Researcher: The target is a DNA-binding XRE family transcriptional regulator from Bacillota.

Target sequence: MVRNLKPQEVFAQRLKELREENQLTQEQLADQISTSKQVISRYEKNQREPGINIVAKIADFFQVSIDYLAGKINHK

Starting minibinder: PKKAEPHKISLALIVEKKKGIDAILAKYAGDKKGAVKELKKVRKKLRRKARKAGMPKFARVLRRELNNAIARVRNS

Folding the sequences together gives this model.
Amino acid sequence: MVRNLKPQEVFAQRLKELREENQLTQEQLADQISTSKQVISRYEKNQREPGINIVAKIADFFQVSIDYLAGKINHK
Amino acid sequence: PKKAEPHKISLALIVEKKKGIDAILAKYAGDKKGAVKELKKVRKKLRRKARKAGMPKFARVLRRELNNAIARVRNS
Repeated sequence: MVRNLKPQEVFAQRLKELREENQLTQEQLADQISTSKQVISRYEKNQREPGINIVAKIADFFQVSIDYLAGKINHK
Repeated sequence: PKKAEPHKISLALIVEKKKGIDAILAKYAGDKKGAVKELKKVRKKLRRKARKAGMPKFARVLRRELNNAIARVRNS
């Protein structure tokens, strides 16, 4: 069975992937984008929908597009 | 760099990447060739630092991130 992931689910997966390949802890990432470790944890668990400003900060921080984070494209 | 602290080294390099990109884009607004030239220098420096720290996979991540920044300048 093939499932189409919703944008929030894709964001959660790609956020965790980007953070781990950059070898950052959740706390380090949170500090850099002016949020809390708990908020990053909830994003990565797909337990909180990110606002557009946070998505933009994350895209800029990791040098990927918002389209990549939202699942519209598959290449970083 | 000490062998137990990859998260400190990666954070420092990611912060240097972000600051470098932001400064170059501000200084070289309207000068795409100048901006690309300076971004290539940042790419070389950060990759060298990551390799010297024993992090060759992370050096490739930094290369990708700086290549994305360069492509955005060329396509703007």

Modeller: All structures and outcomes here are computed rather than measured by experiment.

Researcher: Can you tell me whether K17G/I21V improves or worsens binding?

Modeller: It is predicted to worsen it greatly. In the starting design, our first reference, binder Lys17 hydrogen-bonds to the backbone of target Phe61, and binder Ile21 rests against target Gln63. The mutant has no reliable pose. Glycine cannot make that side-chain bond and may loosen the first helix, but the two changes cannot be judged separately.

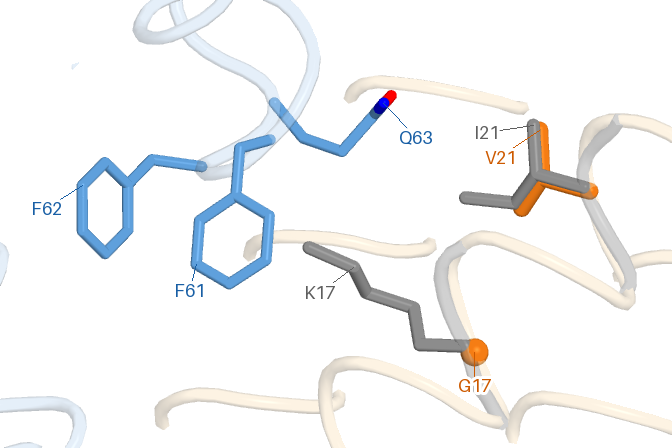
K17G/I21V overlaid on the reference pose, with old side chains gray, new ones orange and target Phe61, Phe62 and Gln63 blue. In every panel, a dashed line is a polar contact in that particular model; the discussion ignores those that don't recur across predictions.

Researcher: Is L11M likely to strengthen binding?

Modeller: No, it is predicted to weaken it sharply. Leu11, on the binder's first helix, nestles against target Leu24, Gln28 and Gln32, and with methionine no convincing complex emerges. Both are hydrophobic, so leucine's branched shape may matter.

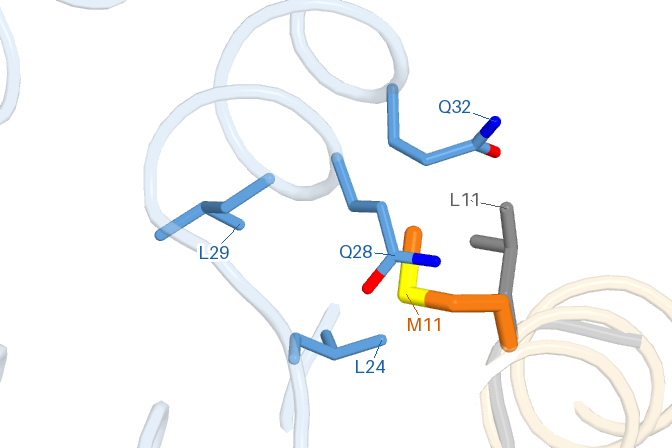
L11M overlaid on the reference pose, beside target Leu24, Gln28 and Gln32.

Researcher: Does E65Q disrupt the binder's association with the target?

Modeller: No, predicted association is strongly promoted, and this becomes the reference. On the binder's third helix, either residue hydrogen-bonds to target Asn22 and lies against Phe62 and Gln63, so the contacts alone don't explain the gain. A neutral amide is plausibly easier to bury there than a charged carboxylate.

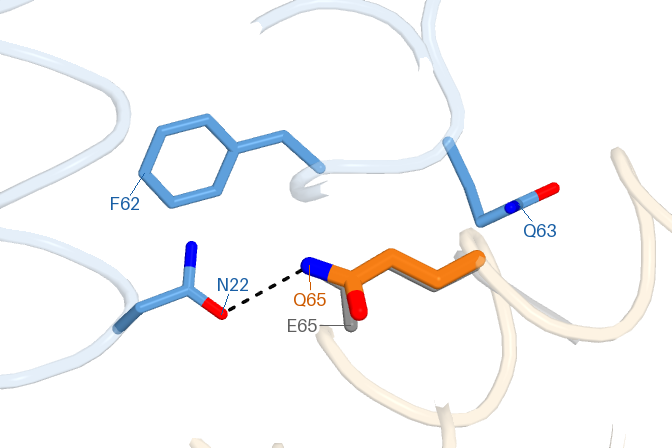
E65Q with target Asn22, Phe62 and Gln63.

Researcher: Characterise the binding outcome of Q65H.

Modeller: Predicted binding is severely impaired. Binder Gln65 engages target Asn22, Phe62 and Gln63, whereas the histidine mutant cannot be placed with confidence. A rigid ring probably cannot reproduce glutamine's reach and bonding geometry, so removing the negative charge seems insufficient by itself.

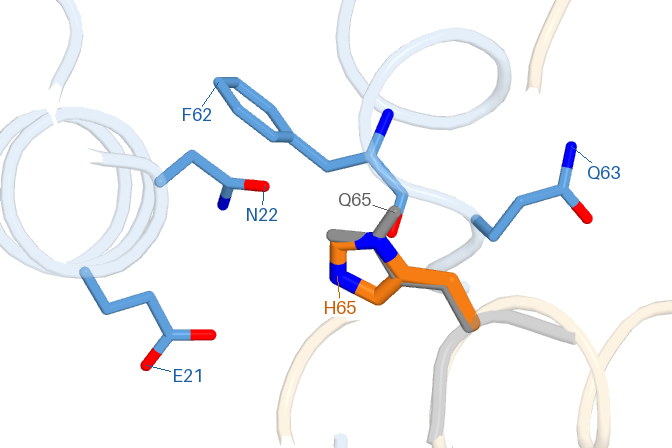
Q65H overlaid on the reference pose, near target Asn22, Phe62 and Gln63.

Researcher: What's the binding outcome of P6A/H7S?

Modeller: A predicted improvement, and both changes join the reference. Binder position 6 only grazes target Gln23 either way. Binder Ser7 keeps His7's hydrogen bond to the target's Gln23 backbone, gives up contact with Thr25, and bonds to Gln28 through its side chain where histidine used its backbone. That may suit this polar patch, though alanine could also contribute.

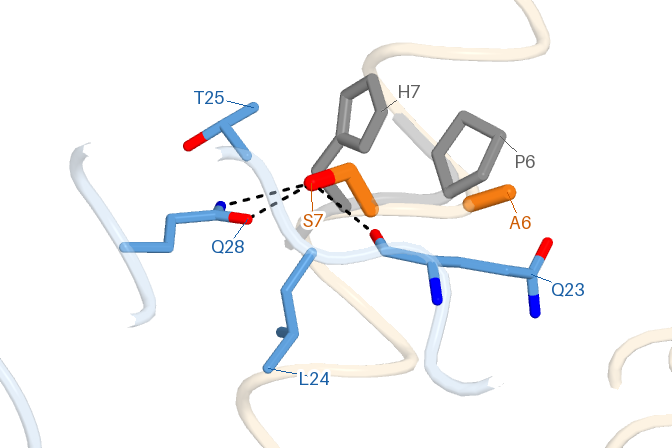
P6A/H7S with target Gln23, Thr25 and Gln28.

Researcher: Would you expect S10H/L11N to destabilise the complex?

Modeller: Yes, the modelled complex is greatly destabilised, with no dependable pose. In the reference, binder Ser10 hydrogen-bonds to target Gln23, and binder Leu11 covers target Leu24. Histidine may crowd the first contact and polar asparagine may suit the second poorly; either could be responsible.

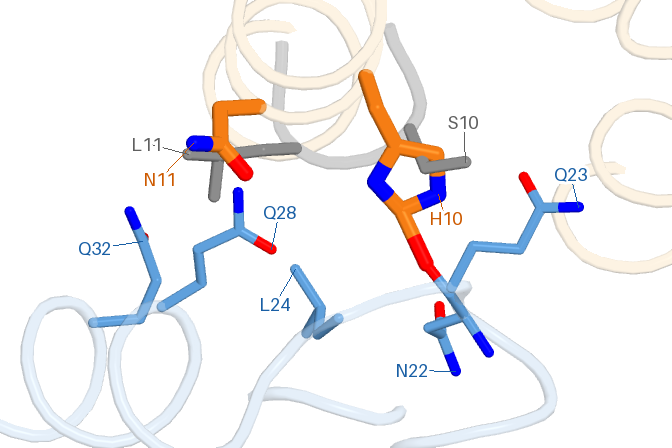
S10H/L11N with target Gln23, Leu24, Gln28 and Gln32.

Researcher: Does I21W/R64Q improve or worsen binding?

Modeller: It worsens predicted binding considerably. Binder Trp21 still meets target Gln63, but binder Gln64 loses arginine's salt bridge to target Glu21. Binder Ile14, Lys17 and Gln65 also lose contacts with target Leu24, Phe61 and Phe62 respectively. New contacts appear elsewhere, suggesting that the interface shifts into a poorer fit.

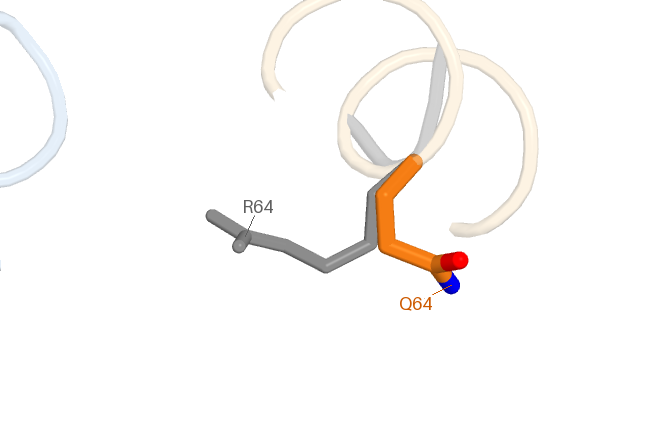
R64Q, with the reference binder overlaid on the mutant's pose.

Researcher: Is S7T/S10Y likely to strengthen binding?

Modeller: No, much weaker binding is expected. Binder Thr7 only brushes target Gln23 and Gln28, and binder Tyr10 leans on that Gln23 without bonding to it. The hydrogen bonds of both serines disappear, suggesting that a hydroxyl helps here only when precisely placed.

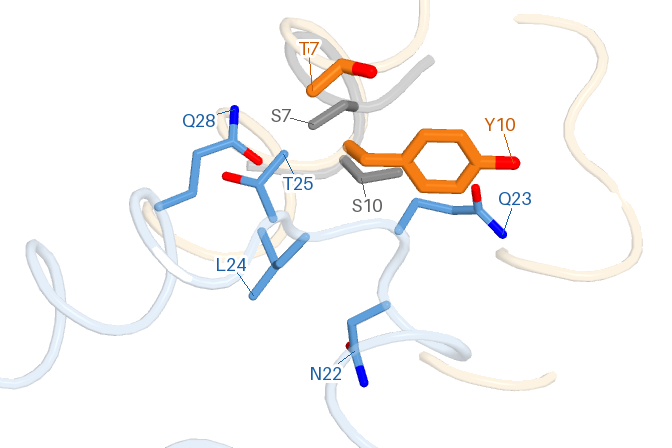
S7T/S10Y with target Asn22, Gln23 and Gln28.

Researcher: Does L11Y disrupt association?

Modeller: Yes, association is predicted to suffer. Binder Tyr11 keeps leucine's contacts with target Leu24, Gln28 and Gln32, and even adds a hydrogen bond to the last. The contacts don't explain the decline; perhaps the ring fits less comfortably than leucine.

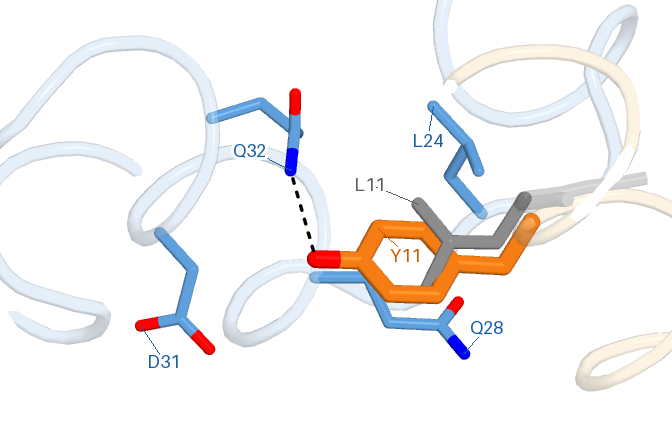
L11Y with target Leu24, Gln28 and Gln32.

Researcher: Characterise the binding outcome of A69Y.

Modeller: Heavily impaired binding, as modelled. Either residue on the binder's third helix hardly reaches target Gln63. Yet binder Ser7 and Lys17 lose their bonds to the target backbone, and binder Ile14 leaves target Leu24. Despite some new contacts, the bulky ring seems to disturb the fit indirectly.

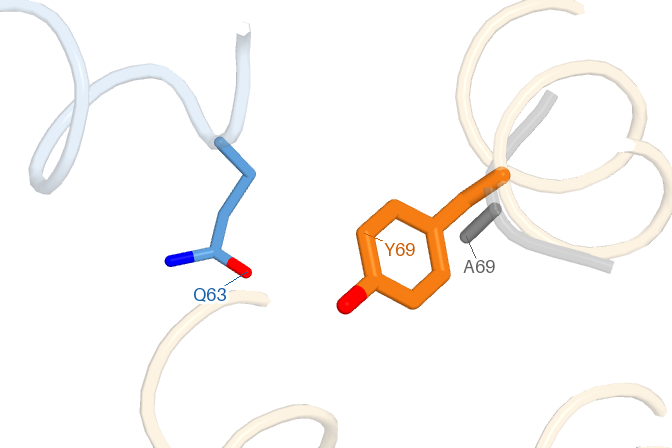
A69Y near target Gln63, with the reference binder overlaid on the mutant's pose.

Researcher: What's the binding outcome of I14L?

Modeller: An improvement in predicted binding, making this the reference. Binder Leu14 sits against target Asn22, Leu24 and Phe61, just as isoleucine does, while binder Arg72 loses a bond to the backbone of target Val64. Those contacts don't account for the gain, but moving the branch away from the backbone may favor both the helix and the fit.

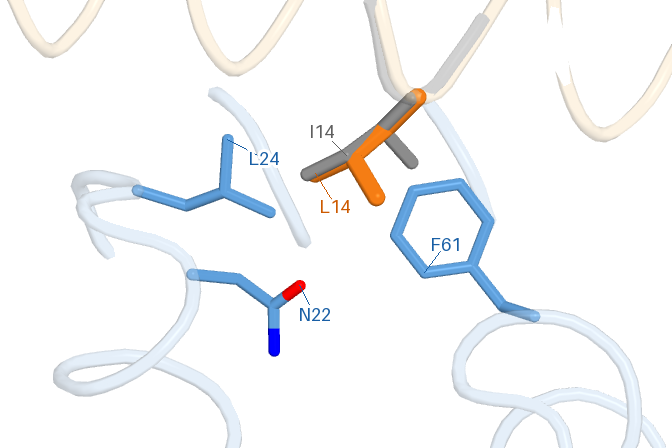
I14L with target Asn22, Leu24 and Phe61.

Researcher: Would you expect F58L to destabilise the complex?

Modeller: No, predicted stability stays about the same. Binder Phe58 rests on target Asn22, whereas leucine merely skims target Gln23, and binder Ser10 loses its bond to that glutamine. The ring appears dispensable, though the reference keeps it.

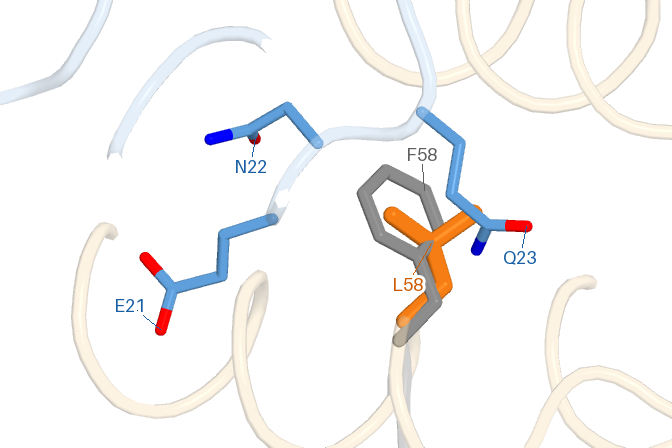
F58L with target Glu21, Asn22 and Gln23.

Researcher: Can you tell me whether S7N/K17L improves or worsens binding?

Modeller: It is predicted to worsen it markedly, leaving no trustworthy pose. Binder Ser7 bonds to target Gln23 and Gln28, and binder Lys17 to the backbone of target Phe61. Leucine's side chain cannot hydrogen-bond and asparagine may be too large, but their shares of the loss are unknown.

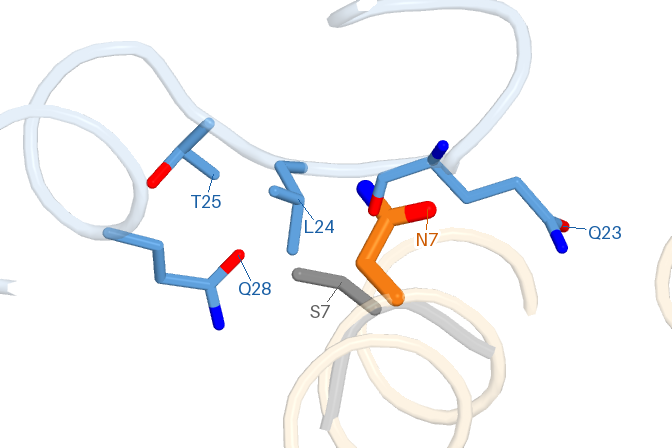
S7N overlaid on the reference pose, near target Gln23, Thr25 and Gln28.

Researcher: Is A69V likely to strengthen binding?

Modeller: No, it is predicted to be neutral, so the reference keeps alanine. Binder Val69 makes fuller contact with target Gln63 without evident benefit. The position seems to accept a little extra bulk, though not tyrosine's.

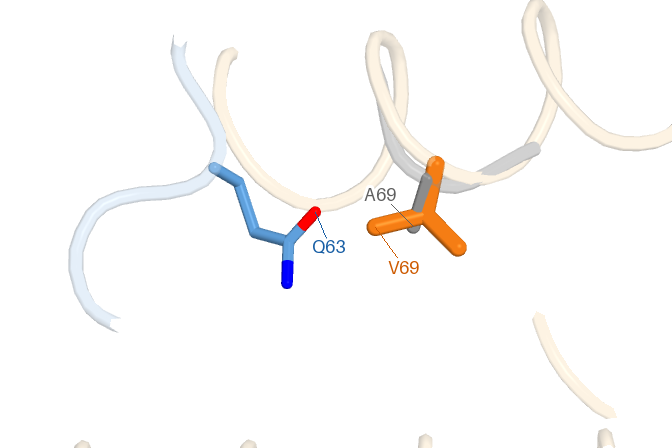
A69V with target Gln63.

Researcher: Does R64E disrupt association?

Modeller: No, modelled association is essentially unaffected, and the reference stands. Binder Arg64 forms a salt bridge with target Glu21 but also lies against the like-charged target Lys76; glutamate only grazes that lysine. Losing an attraction and a repulsion may cancel out. This hints that tryptophan is the trouble in I21W/R64Q, without proving it.

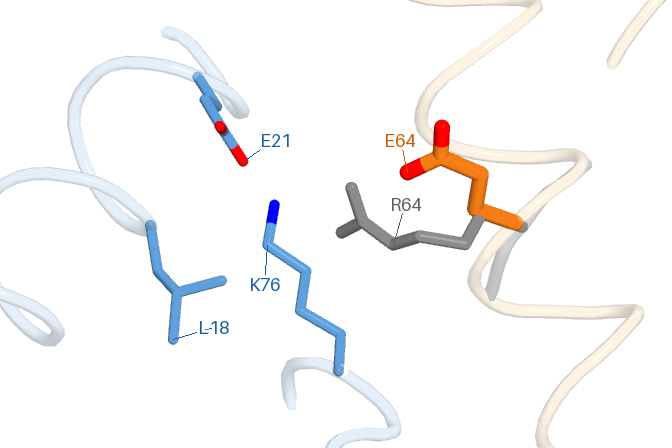
R64E with target Leu18, Glu21 and Lys76.

Researcher: Characterise the binding outcome of L11S/L14K.

Modeller: Predicted binding is badly impaired, and no credible pose remains. The two binder leucines together cover target Leu24 and Phe61. Serine offers little nonpolar surface and lysine brings a charge, so the pair probably dismantles that hydrophobic contact.

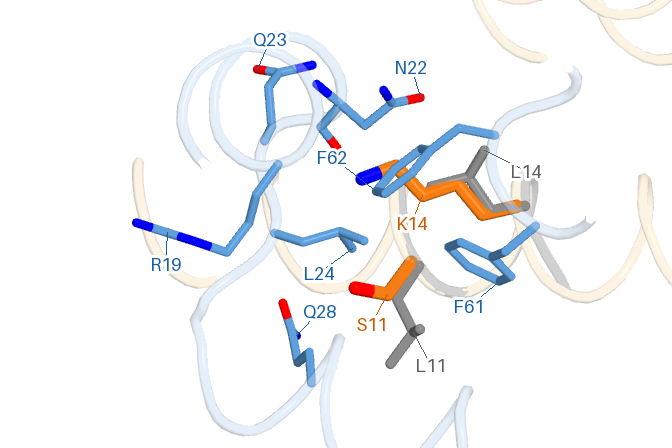
L11S/L14K overlaid on the reference pose, near target Asn22, Leu24, Gln28 and Phe61.

Researcher: Which design is best overall?

Modeller: The one carrying P6A/H7S/I14L/E65Q, which has a confidently modelled interface and is predicted to bind far better than the start.

Its sequence: PKKAEASKISLALLVEKKKGIDAILAKYAGDKKGAVKELKKVRKKLRRKARKAGMPKFARVLRRQLNNAIARVRNS

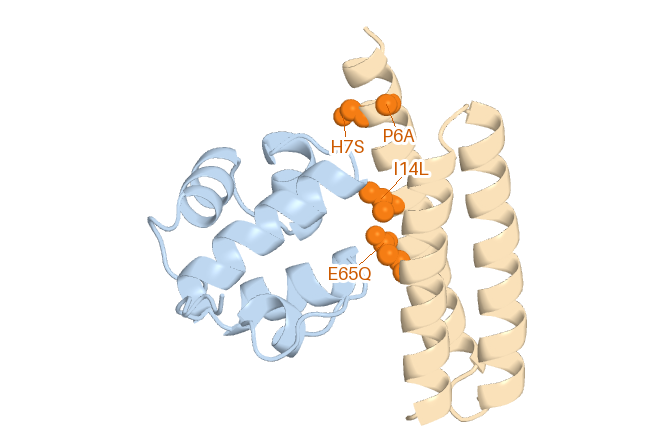
The final complex, with the target pale blue, the binder pale orange and the side chains that differ from the start as orange spheres.

Researcher: What does this target want from a binder?

Modeller: The predictions favor leucines at binder positions 11 and 14, over the patch around target Leu24 and Phe61, and a neutral glutamine at 65, against target Asn22 and Phe62. Around them, the favored design has small serines at 7 and 10 bonding to target Gln23, Lys17 reaching the target backbone, and Ile21 against target Gln63, although the evidence for these four comes from paired changes.

Binder positions 58 and 64 look more forgiving. The predictions argue against replacing Leu11, even with another hydrophobic residue, making both leucines polar, enlarging both serines, or placing histidine at 65 or tyrosine at 69. Shape appears to matter more than simply adding contacts.